Editing a nanobody against archaeal translation initiation factor 1A

The target was archaeal translation initiation factor 1A: MPKKKYKSHEVIEIKDVRVPIEGEVLGVVERMVGNDKLVVNCTDGKTRLARIRGKFKKKVWIRNGDIVLVAPWDFQDDRADIVWRYNEGEVKWLKSRGYLSGLNV

The starting binder was this nanobody, numbered sequentially along its chain: QVQLVESGGGLVQPGGSLRLSCAASRSIASFFSMGWYRQAPGKERESVASHVSGGGTNYADSVKGRFTISRDNAKNTVYLQMNSLKPEDTAVYYCTTLLFDEDEKSWGQGTQVTVSS

Computed backbone of the complex, before any changes:
Amino acid sequence: MPKKKYKSHEVIEIKDVRVPIEGEVLGVVERMVGNDKLVVNCTDGKTRLARIRGKFKKKVWIRNGDIVLVAPWDFQDDRADIVWRYNEGEVKWLKSRGYLSGLNV
Amino acid sequence: QVQLVESGGGLVQPGGSLRLSCAASRSIASFFSMGWYRQAPGKERESVASHVSGGGTNYADSVKGRFTISRDNAKNTVYLQMNSLKPEDTAVYYCTTLLFDEDEKSWGQGTQVTVSS
Repeated sequence: MPKKKYKSHEVIEIKDVRVPIEGEVLGVVERMVGNDKLVVNCTDGKTRLARIRGKFKKKVWIRNGDIVLVAPWDFQDDRADIVWRYNEGEVKWLKSRGYLSGLNV
Repeated sequence: QVQLVESGGGLVQPGGSLRLSCAASRSIASFFSMGWYRQAPGKERESVASHVSGGGTNYADSVKGRFTISRDNAKNTVYLQMNSLKPEDTAVYYCTTLLFDEDEKSWGQGTQVTVSS
């Protein structure tokens, strides 16, 4: 697959879509449960009680049905931190690459 | 905050069955998750089975197809049905819960399961 790094004539800010690295997993927000917590159904088949840290909360609104990136806690795998929220274009990109397999989205 | 009392452990021959119970002091409808861990002598505590409110059920690979977690909300009780028991299932089994408003799991005192001829 050719790299597109040298297409400099298009004035399009193409953001690299953040993908999971070690210790991260994609999921869909099932519901908000208050106190900066939400239930996330993850691509690895697990459902986690995720939290939104204060600085991140001030940057984004998260709603039911949003696709998010979470980092499960080392000791409590049914807990996680929200580390990213995807916009509509990024979700399309993730779907097209098969990253959302296993989610009903 | 939440008191958890396990029961149903004991001595059983290989291939046998046991059913563990975990009675909770609060309504289990308010829990995000409930589950079972076990710890064998000289080994680290490991997750055996978990049930997430509104979500799925997860099992350790070593127990899939043999163990089944279930619950009875009316009795505030979680169960672990253990079939086809093996000597390597010998451990202290702990019930755990995670409430929506807490960051850490609550733990019971444990019940001994011994699988030996």

All structures and binding effects described here were predicted by computation, and none was measured in an experiment.

The first mutant combined two binder edits, p.Gly54Arg in CDR2 and p.Asp101Gly in CDR3. Gly54 had only grazed target Glu30, and Asp101 target Lys37. The pair ranked worse than the starting design, which remained the template. No reliable binding arrangement emerged. Arginine may have been repelled by target Arg31, or glycine may have loosened CDR3.

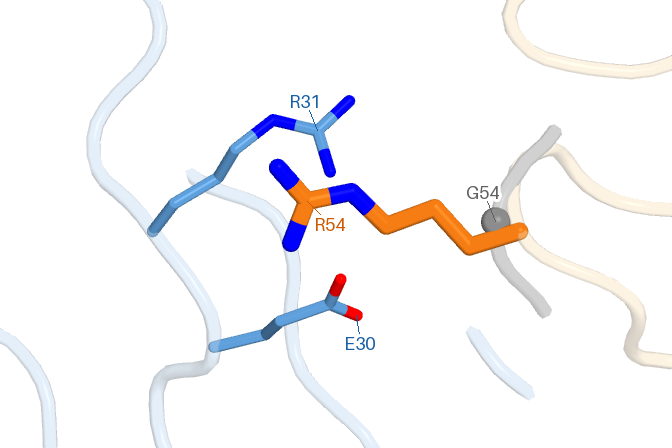
The p.Gly54Arg edit overlaid on the template's pose, with the old residue in gray, the new one in orange and target Glu30 and Arg31 in blue. Throughout, dashed lines are the polar contacts of just the one model drawn; the description keeps to bonds found in a majority of the models.

Next came p.Asn58Lys in CDR2 with p.Glu104Pro in CDR3, replacing residues that had lightly brushed target Gly45 and Gln76, respectively. This mutant ranked worse and could not be placed on the target with confidence. Proline restricts the backbone and might have distorted CDR3, though it was not tested alone.

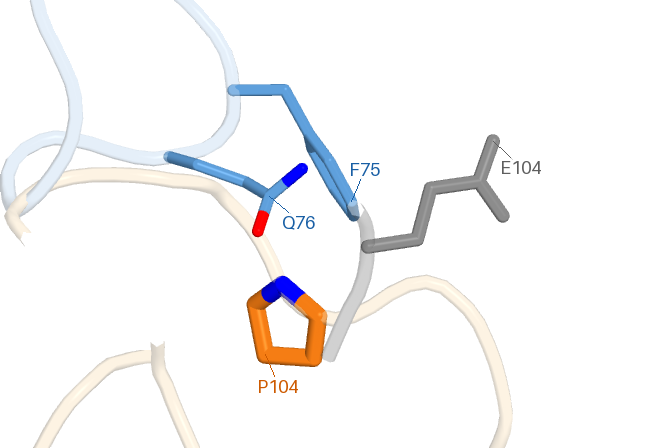
The p.Glu104Pro edit overlaid on the template's pose, beside target Phe75 and Gln76.

The single edit p.Gly54Phe put an aromatic ring where glycine had made only faint contact with target Glu30. It ranked better and became the template. Phe54 lay against target Glu30, Arg31 and Val39. The ring probably covered the valine and the hydrocarbon stems of the two charged residues, a stretch of strand surface that glycine had no side chain to reach.

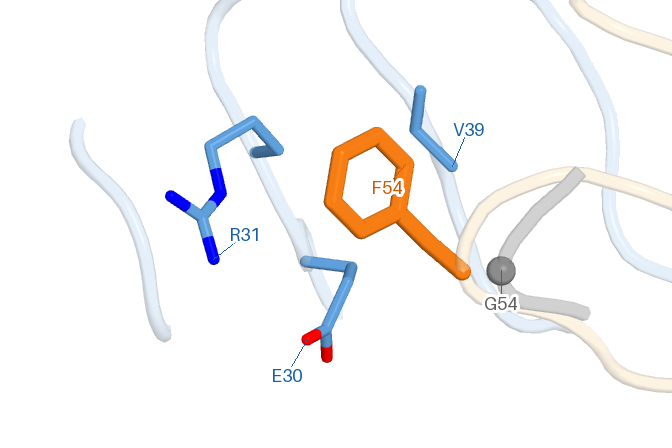
The p.Gly54Phe edit with target Glu30, Arg31 and Val39.

One mutant altered all three loops, with p.Ala29Leu in CDR1, p.Val52Thr in CDR2 and p.Glu104Pro in CDR3. Ala29 had no consistent partner, Val52 rested on target Thr47, and Glu104 skimmed target Gln76. The combination ranked far worse, with no dependable placement. Proline at 104 had now appeared in two poorer mutants, but a polar hydroxyl at 52 or extra bulk at 29 could also have contributed.

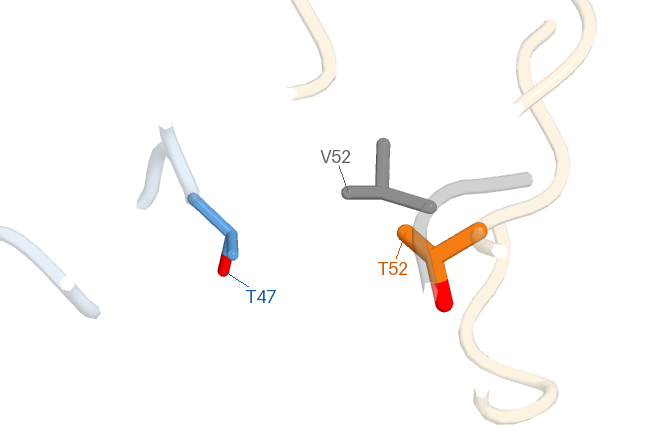
The p.Val52Thr edit overlaid on the template's pose, beside target Thr47.

On its own, p.Glu104Ser removed the charge from the CDR3 residue that skimmed target Gln76. The ranking was about the same, and the template was kept. Serine made similarly faint contact with Gln76, suggesting that the glutamate's charge and length contributed little.

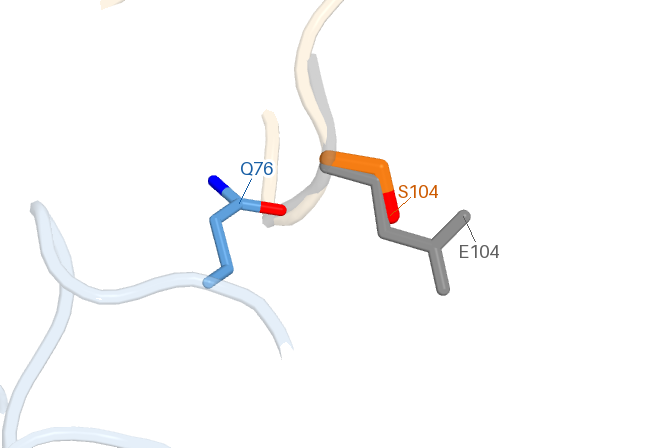
The p.Glu104Ser edit with target Gln76.

The edits p.Ala29Ser and p.Glu104Gly changed the CDR1 alanine that lacked a steady partner and, again, the glutamate near target Gln76. This mutant ranked about level with the template and was not adopted. Ser29 found no lasting contact, and Gly104 still just reached Gln76. Tolerance of both serine and glycine suggested that any trouble with proline at 104 came from its backbone constraint.

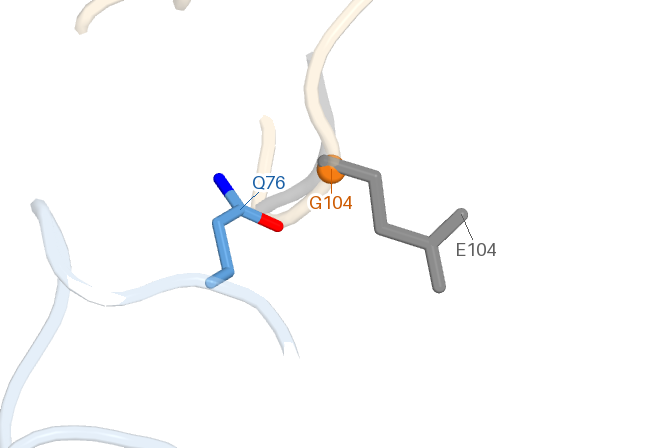
The p.Glu104Gly edit with target Gln76.

In CDR2, p.Ser53Asn enlarged a residue in marginal contact with target Val39 and Thr47. The result ranked worse. Asn53 held no steady contact with the target, and its binder neighbour Phe54 lost its packing against target Glu30. The larger side chain may have shifted the loop and partly unseated the ring.

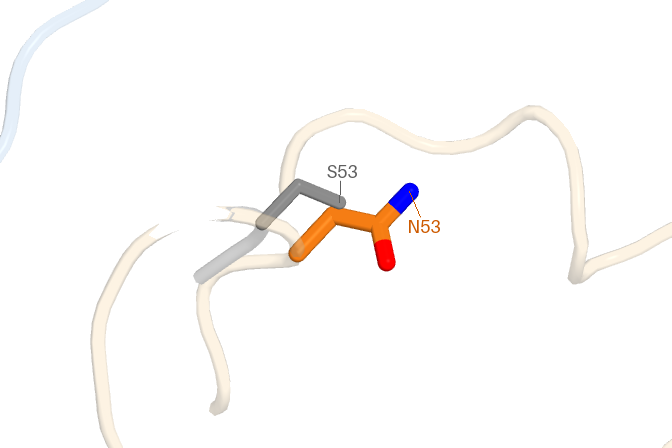
The p.Ser53Asn edit, with no target residue near enough to be drawn.

Two CDR3 edits followed, p.Leu99Ile and p.Lys105Gln. Leu99 had only brushed target Leu49, whereas Lys105 leaned on target Gln76, made a backbone hydrogen bond to it and formed a salt bridge with target Asp78. Together they ranked far worse, and the binding mode was uncertain. Neutral glutamine cannot form that salt bridge, a plausible cause, although isoleucine's branching near the backbone might also have disturbed the loop.

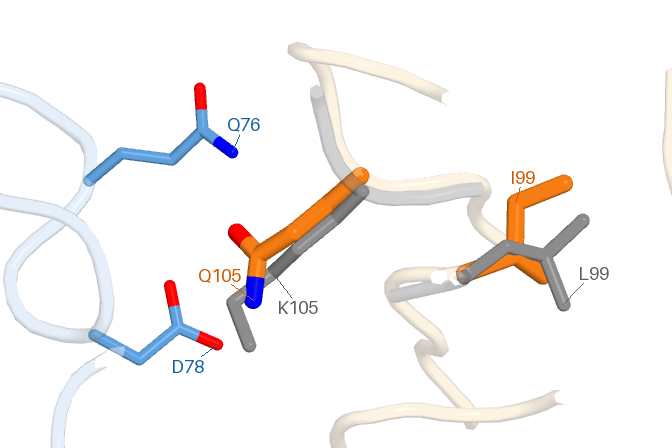
The p.Lys105Gln and p.Leu99Ile edits with target Gln76 and Asp78.

In CDR1, p.Phe32Arg replaced a ring nestled among target Val39, Thr47, Arg48 and Leu49. This edit alone ranked far worse and left no trustworthy model of the complex. That largely nonpolar strand patch probably needed a hydrophobic partner. Arginine would be costly to bury there and would bring positive charge near target Lys37, Arg48 and Arg79.

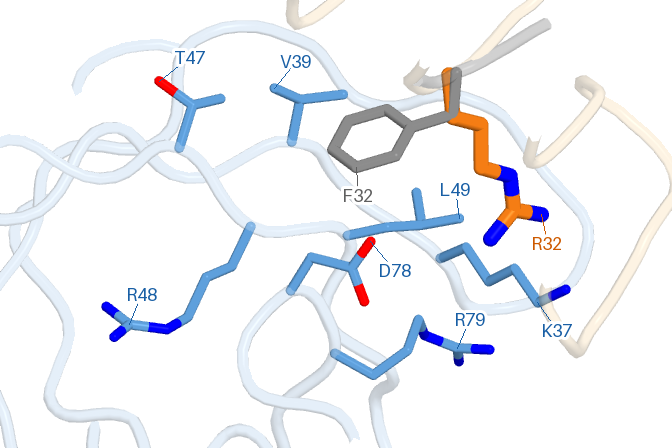
The p.Phe32Arg edit overlaid on the template's pose, among target Lys37, Val39, Thr47, Arg48, Leu49, Asp78 and Arg79.

The reversion p.Phe54Gly was paired with p.Asp103His in CDR3. Phe54 had covered target Glu30, Arg31 and Val39. Asp103 had formed salt bridges with target Lys37 and Arg79, rested against Trp73 and made backbone hydrogen bonds to Gln76 and Arg79. The mutant ranked far worse, without a convincing bound position. It gave up the ring that had helped earlier, and losing the negative charge between two basic target residues likely added to the cost.

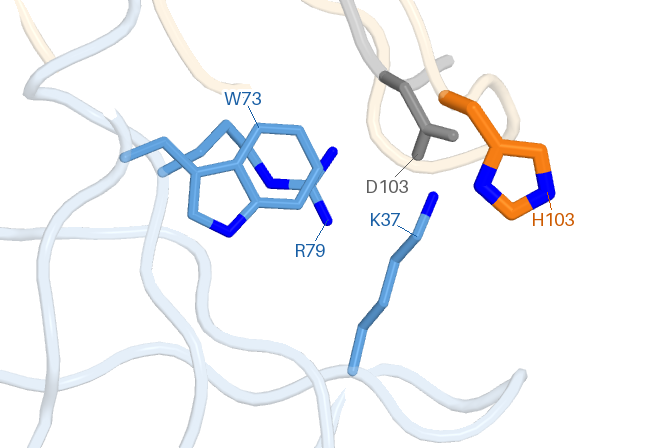
The p.Asp103His edit with target Lys37, Trp73 and Arg79.

Another mutant carried p.Phe54Ile, p.Asp101Asn and p.Lys105Leu. These replaced the ring over target Glu30, Arg31 and Val39, the aspartate grazing target Lys37, and the lysine engaging target Gln76 and Asp78. It ranked far worse, and its contacts could not be read reliably. Loss of the salt bridge to Asp78 was again a reasonable suspect, but could not be separated from the other changes.

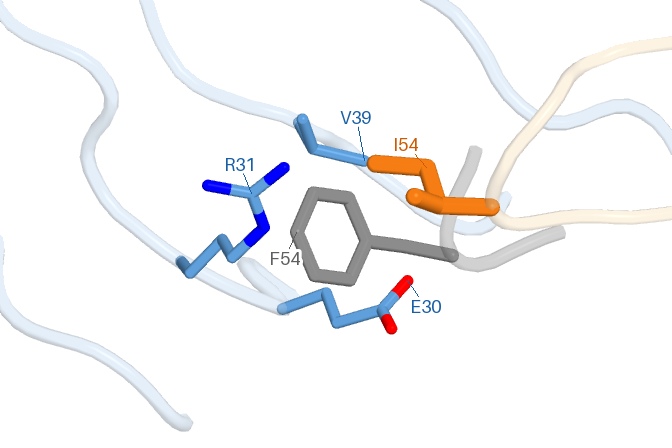
The p.Phe54Ile edit with target Glu30, Arg31 and Val39.

With p.Phe54Tyr, a hydroxyl was added to the CDR2 ring lying on target Glu30, Arg31 and Val39. The ranking hardly moved, so phenylalanine stayed. Tyrosine covered the same residues, which suggested that the aromatic face supplied the benefit and the hydroxyl was merely accommodated.

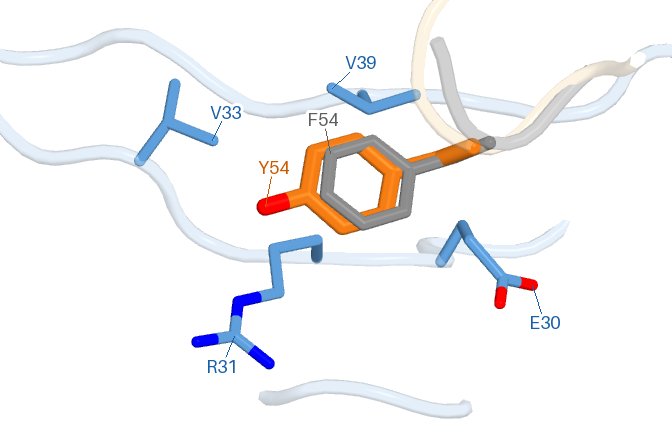
The p.Phe54Tyr edit with target Glu30, Arg31, Val33 and Val39.

The CDR1 edit p.Met34Ile was then combined with p.Asn58Lys in CDR2. Met34 had no regular contact with the target, and Asn58 only just reached target Gly45. This pair ranked better, and both edits entered the template. Lys58 made a hydrogen bond to the backbone of Gly45, while Ile34 still had no steady partner. Lysine's longer reach may explain the gain, though isoleucine could have helped from within the binder. The result also cast more suspicion on proline in the earlier mutant containing Lys58.

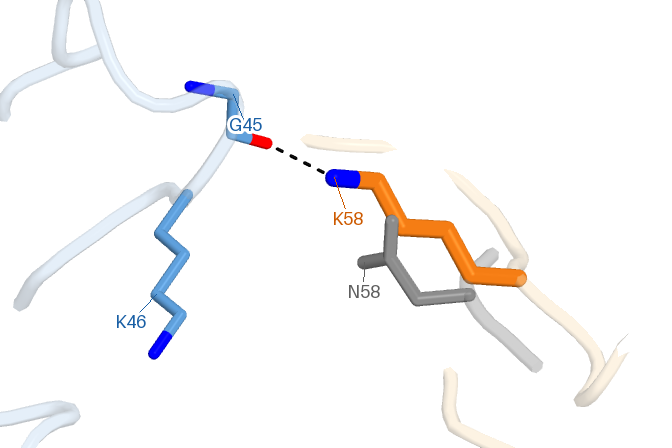
The p.Asn58Lys edit with target Gly45 and Lys46.

On this template, p.Ser53Glu placed a longer, charged side chain where serine had brushed target Val39 and Thr47. It ranked worse. Glu53 kept a faint contact with Val39 but none with Thr47. Since neutral asparagine had also fared poorly, this CDR2 position seemed to prefer a small residue.

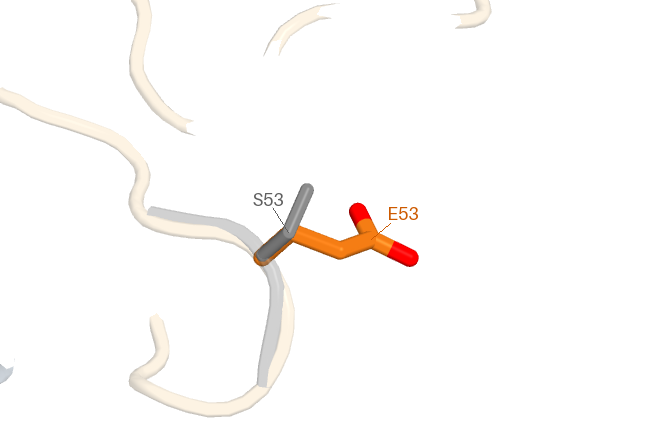
The p.Ser53Glu edit, with no target residue close enough to appear.

The edits p.Phe32Ile, p.Phe54Leu and p.Asp101Glu were made together. Phe32 had sat among target Val39, Thr47, Arg48 and Leu49, Phe54 over target Glu30, Arg31 and Val39, and Asp101 at the edge of target Lys37. The mutant ranked far worse and had no well-defined placement. Both ring replacements were still hydrophobic, hinting that aromatic size and flatness mattered, although the longer acid at 101 could not be excluded.

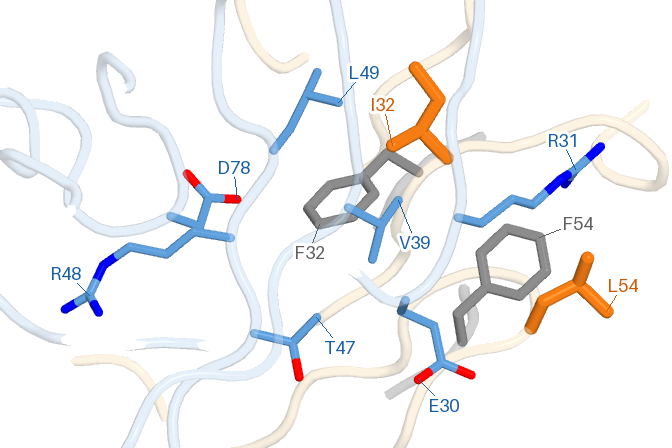
The p.Phe54Leu and p.Phe32Ile edits with target Glu30, Arg31, Val39, Thr47, Arg48, Leu49 and Asp78.

Next, p.Phe32Trp was joined by p.Asp101Gly and p.Glu102Gln in CDR3. Phe32 had occupied the patch around target Val39 and Leu49, Asp101 had grazed target Lys37, and Glu102 had made backbone hydrogen bonds to target Lys37 and Arg79. These ranked far worse, and the complex was too uncertain to interpret. Tryptophan may have been too bulky for the patch, or glycine may have made CDR3 too flexible.

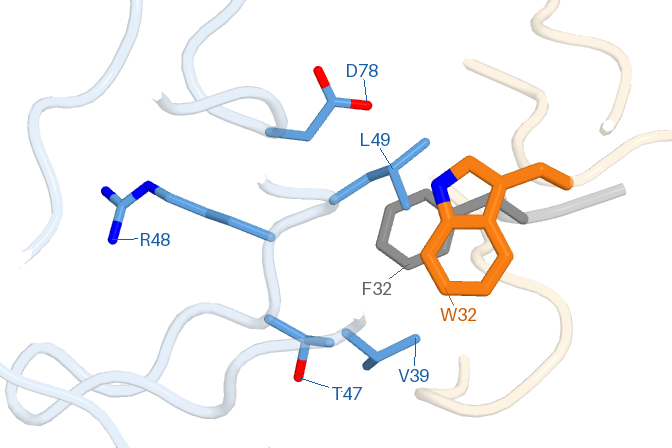
The p.Phe32Trp edit with target Val39, Thr47, Arg48, Leu49 and Asp78.

Made singly, p.Glu102Ser shortened the residue whose backbone bonded to target Lys37 and Arg79. It ranked about the same, leaving the template unchanged. Ser102 retained the hydrogen bond to Arg79 and lost the one to Lys37. A position that works through its backbone probably has little need for a glutamate side chain.

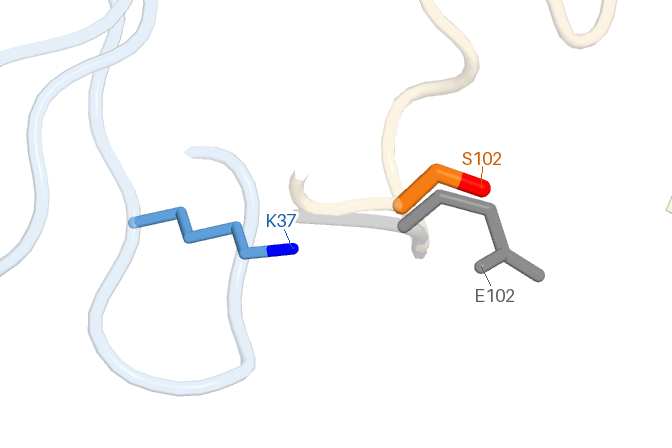
The p.Glu102Ser edit with target Lys37.

A further mutant combined p.Ser33Val in CDR1 with p.Phe100Tyr and p.Glu102Ser in CDR3. In the template, binder Ser33 lightly touched target Asp78. Phe100 lay against target Val33 and Leu49 with a backbone hydrogen bond to target Lys37, and Glu102 made its backbone bonds to Lys37 and Arg79. The mutant ranked better, and all three edits were kept.

Binder Val33 now pressed against target Asp78, Tyr100 preserved the phenylalanine's contacts, and Ser102 kept only the bond to Arg79. Elsewhere, binder Leu98 gained contact with target Gln76, while binder Asp103 lost its salt bridge to Lys37 and its backbone bonds to Gln76 and Arg79. Closer packing may have outweighed those polar losses. Serine at 102 had been neutral alone, so the gain probably involved the valine, the tyrosine or both.

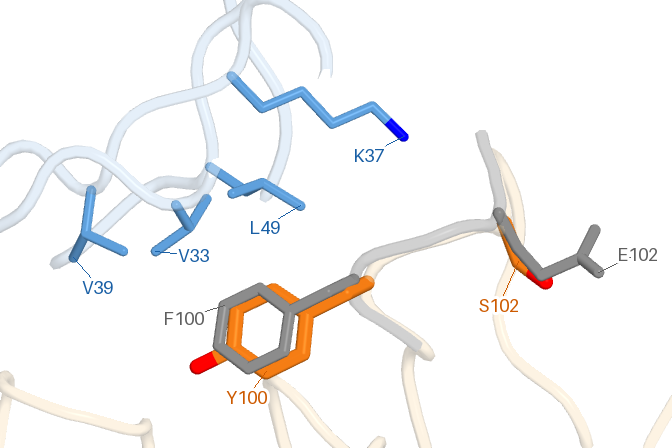
The p.Phe100Tyr and p.Glu102Ser edits with target Val33, Lys37, Val39 and Leu49.

That mutant was the best design overall, carrying p.Ser33Val, p.Met34Ile, p.Gly54Phe, p.Asn58Lys, p.Phe100Tyr and p.Glu102Ser. It ranked far better than the starting nanobody, and its interface was predicted with moderate confidence.

Its sequence was: QVQLVESGGGLVQPGGSLRLSCAASRSIASFFVIGWYRQAPGKERESVASHVSFGGTKYADSVKGRFTISRDNAKNTVYLQMNSLKPEDTAVYYCTTLLYDSDEKSWGQGTQVTVSS

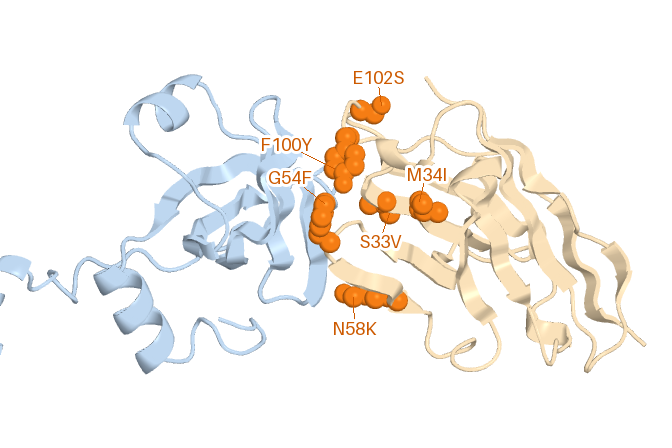
The whole final complex, with the target in pale blue, the binder in pale orange and side chains that differ from the start as orange spheres.

Against this target, the predictions favored aromatic rings laid across the strands. Binder Phe32 covered target Val39, Thr47, Arg48 and Leu49. Phenylalanine or tyrosine suited binder position 54, over target Glu30, Arg31 and Val39, and either ring at 100 reached target Val33 and Leu49. Aliphatic side chains filled in around them, with binder Val33 on target Asp78, Val52 on target Thr47 and Leu98 on target Gln76 and Arg79.

The favored design also matched the target's charges, pairing binder Asp103 with target Arg79, beside Trp73, and binder Lys105 with target Asp78, although neither binder residue was edited alone. Binder Lys58, introduced together with Ile34, reached the backbone of target Gly45. Binder positions 102 and 104 were more permissive and each accepted serine, though Glu104 lay against target Phe75 in the final model.

The predictions argued most directly against arginine at binder position 32 and the larger asparagine or glutamate at 53. With less certainty, because the edits came in groups, they also favored keeping phenylalanine at 32, a ring at 54, aspartate at 101 and the charges at 103 and 105, and avoiding proline at 104.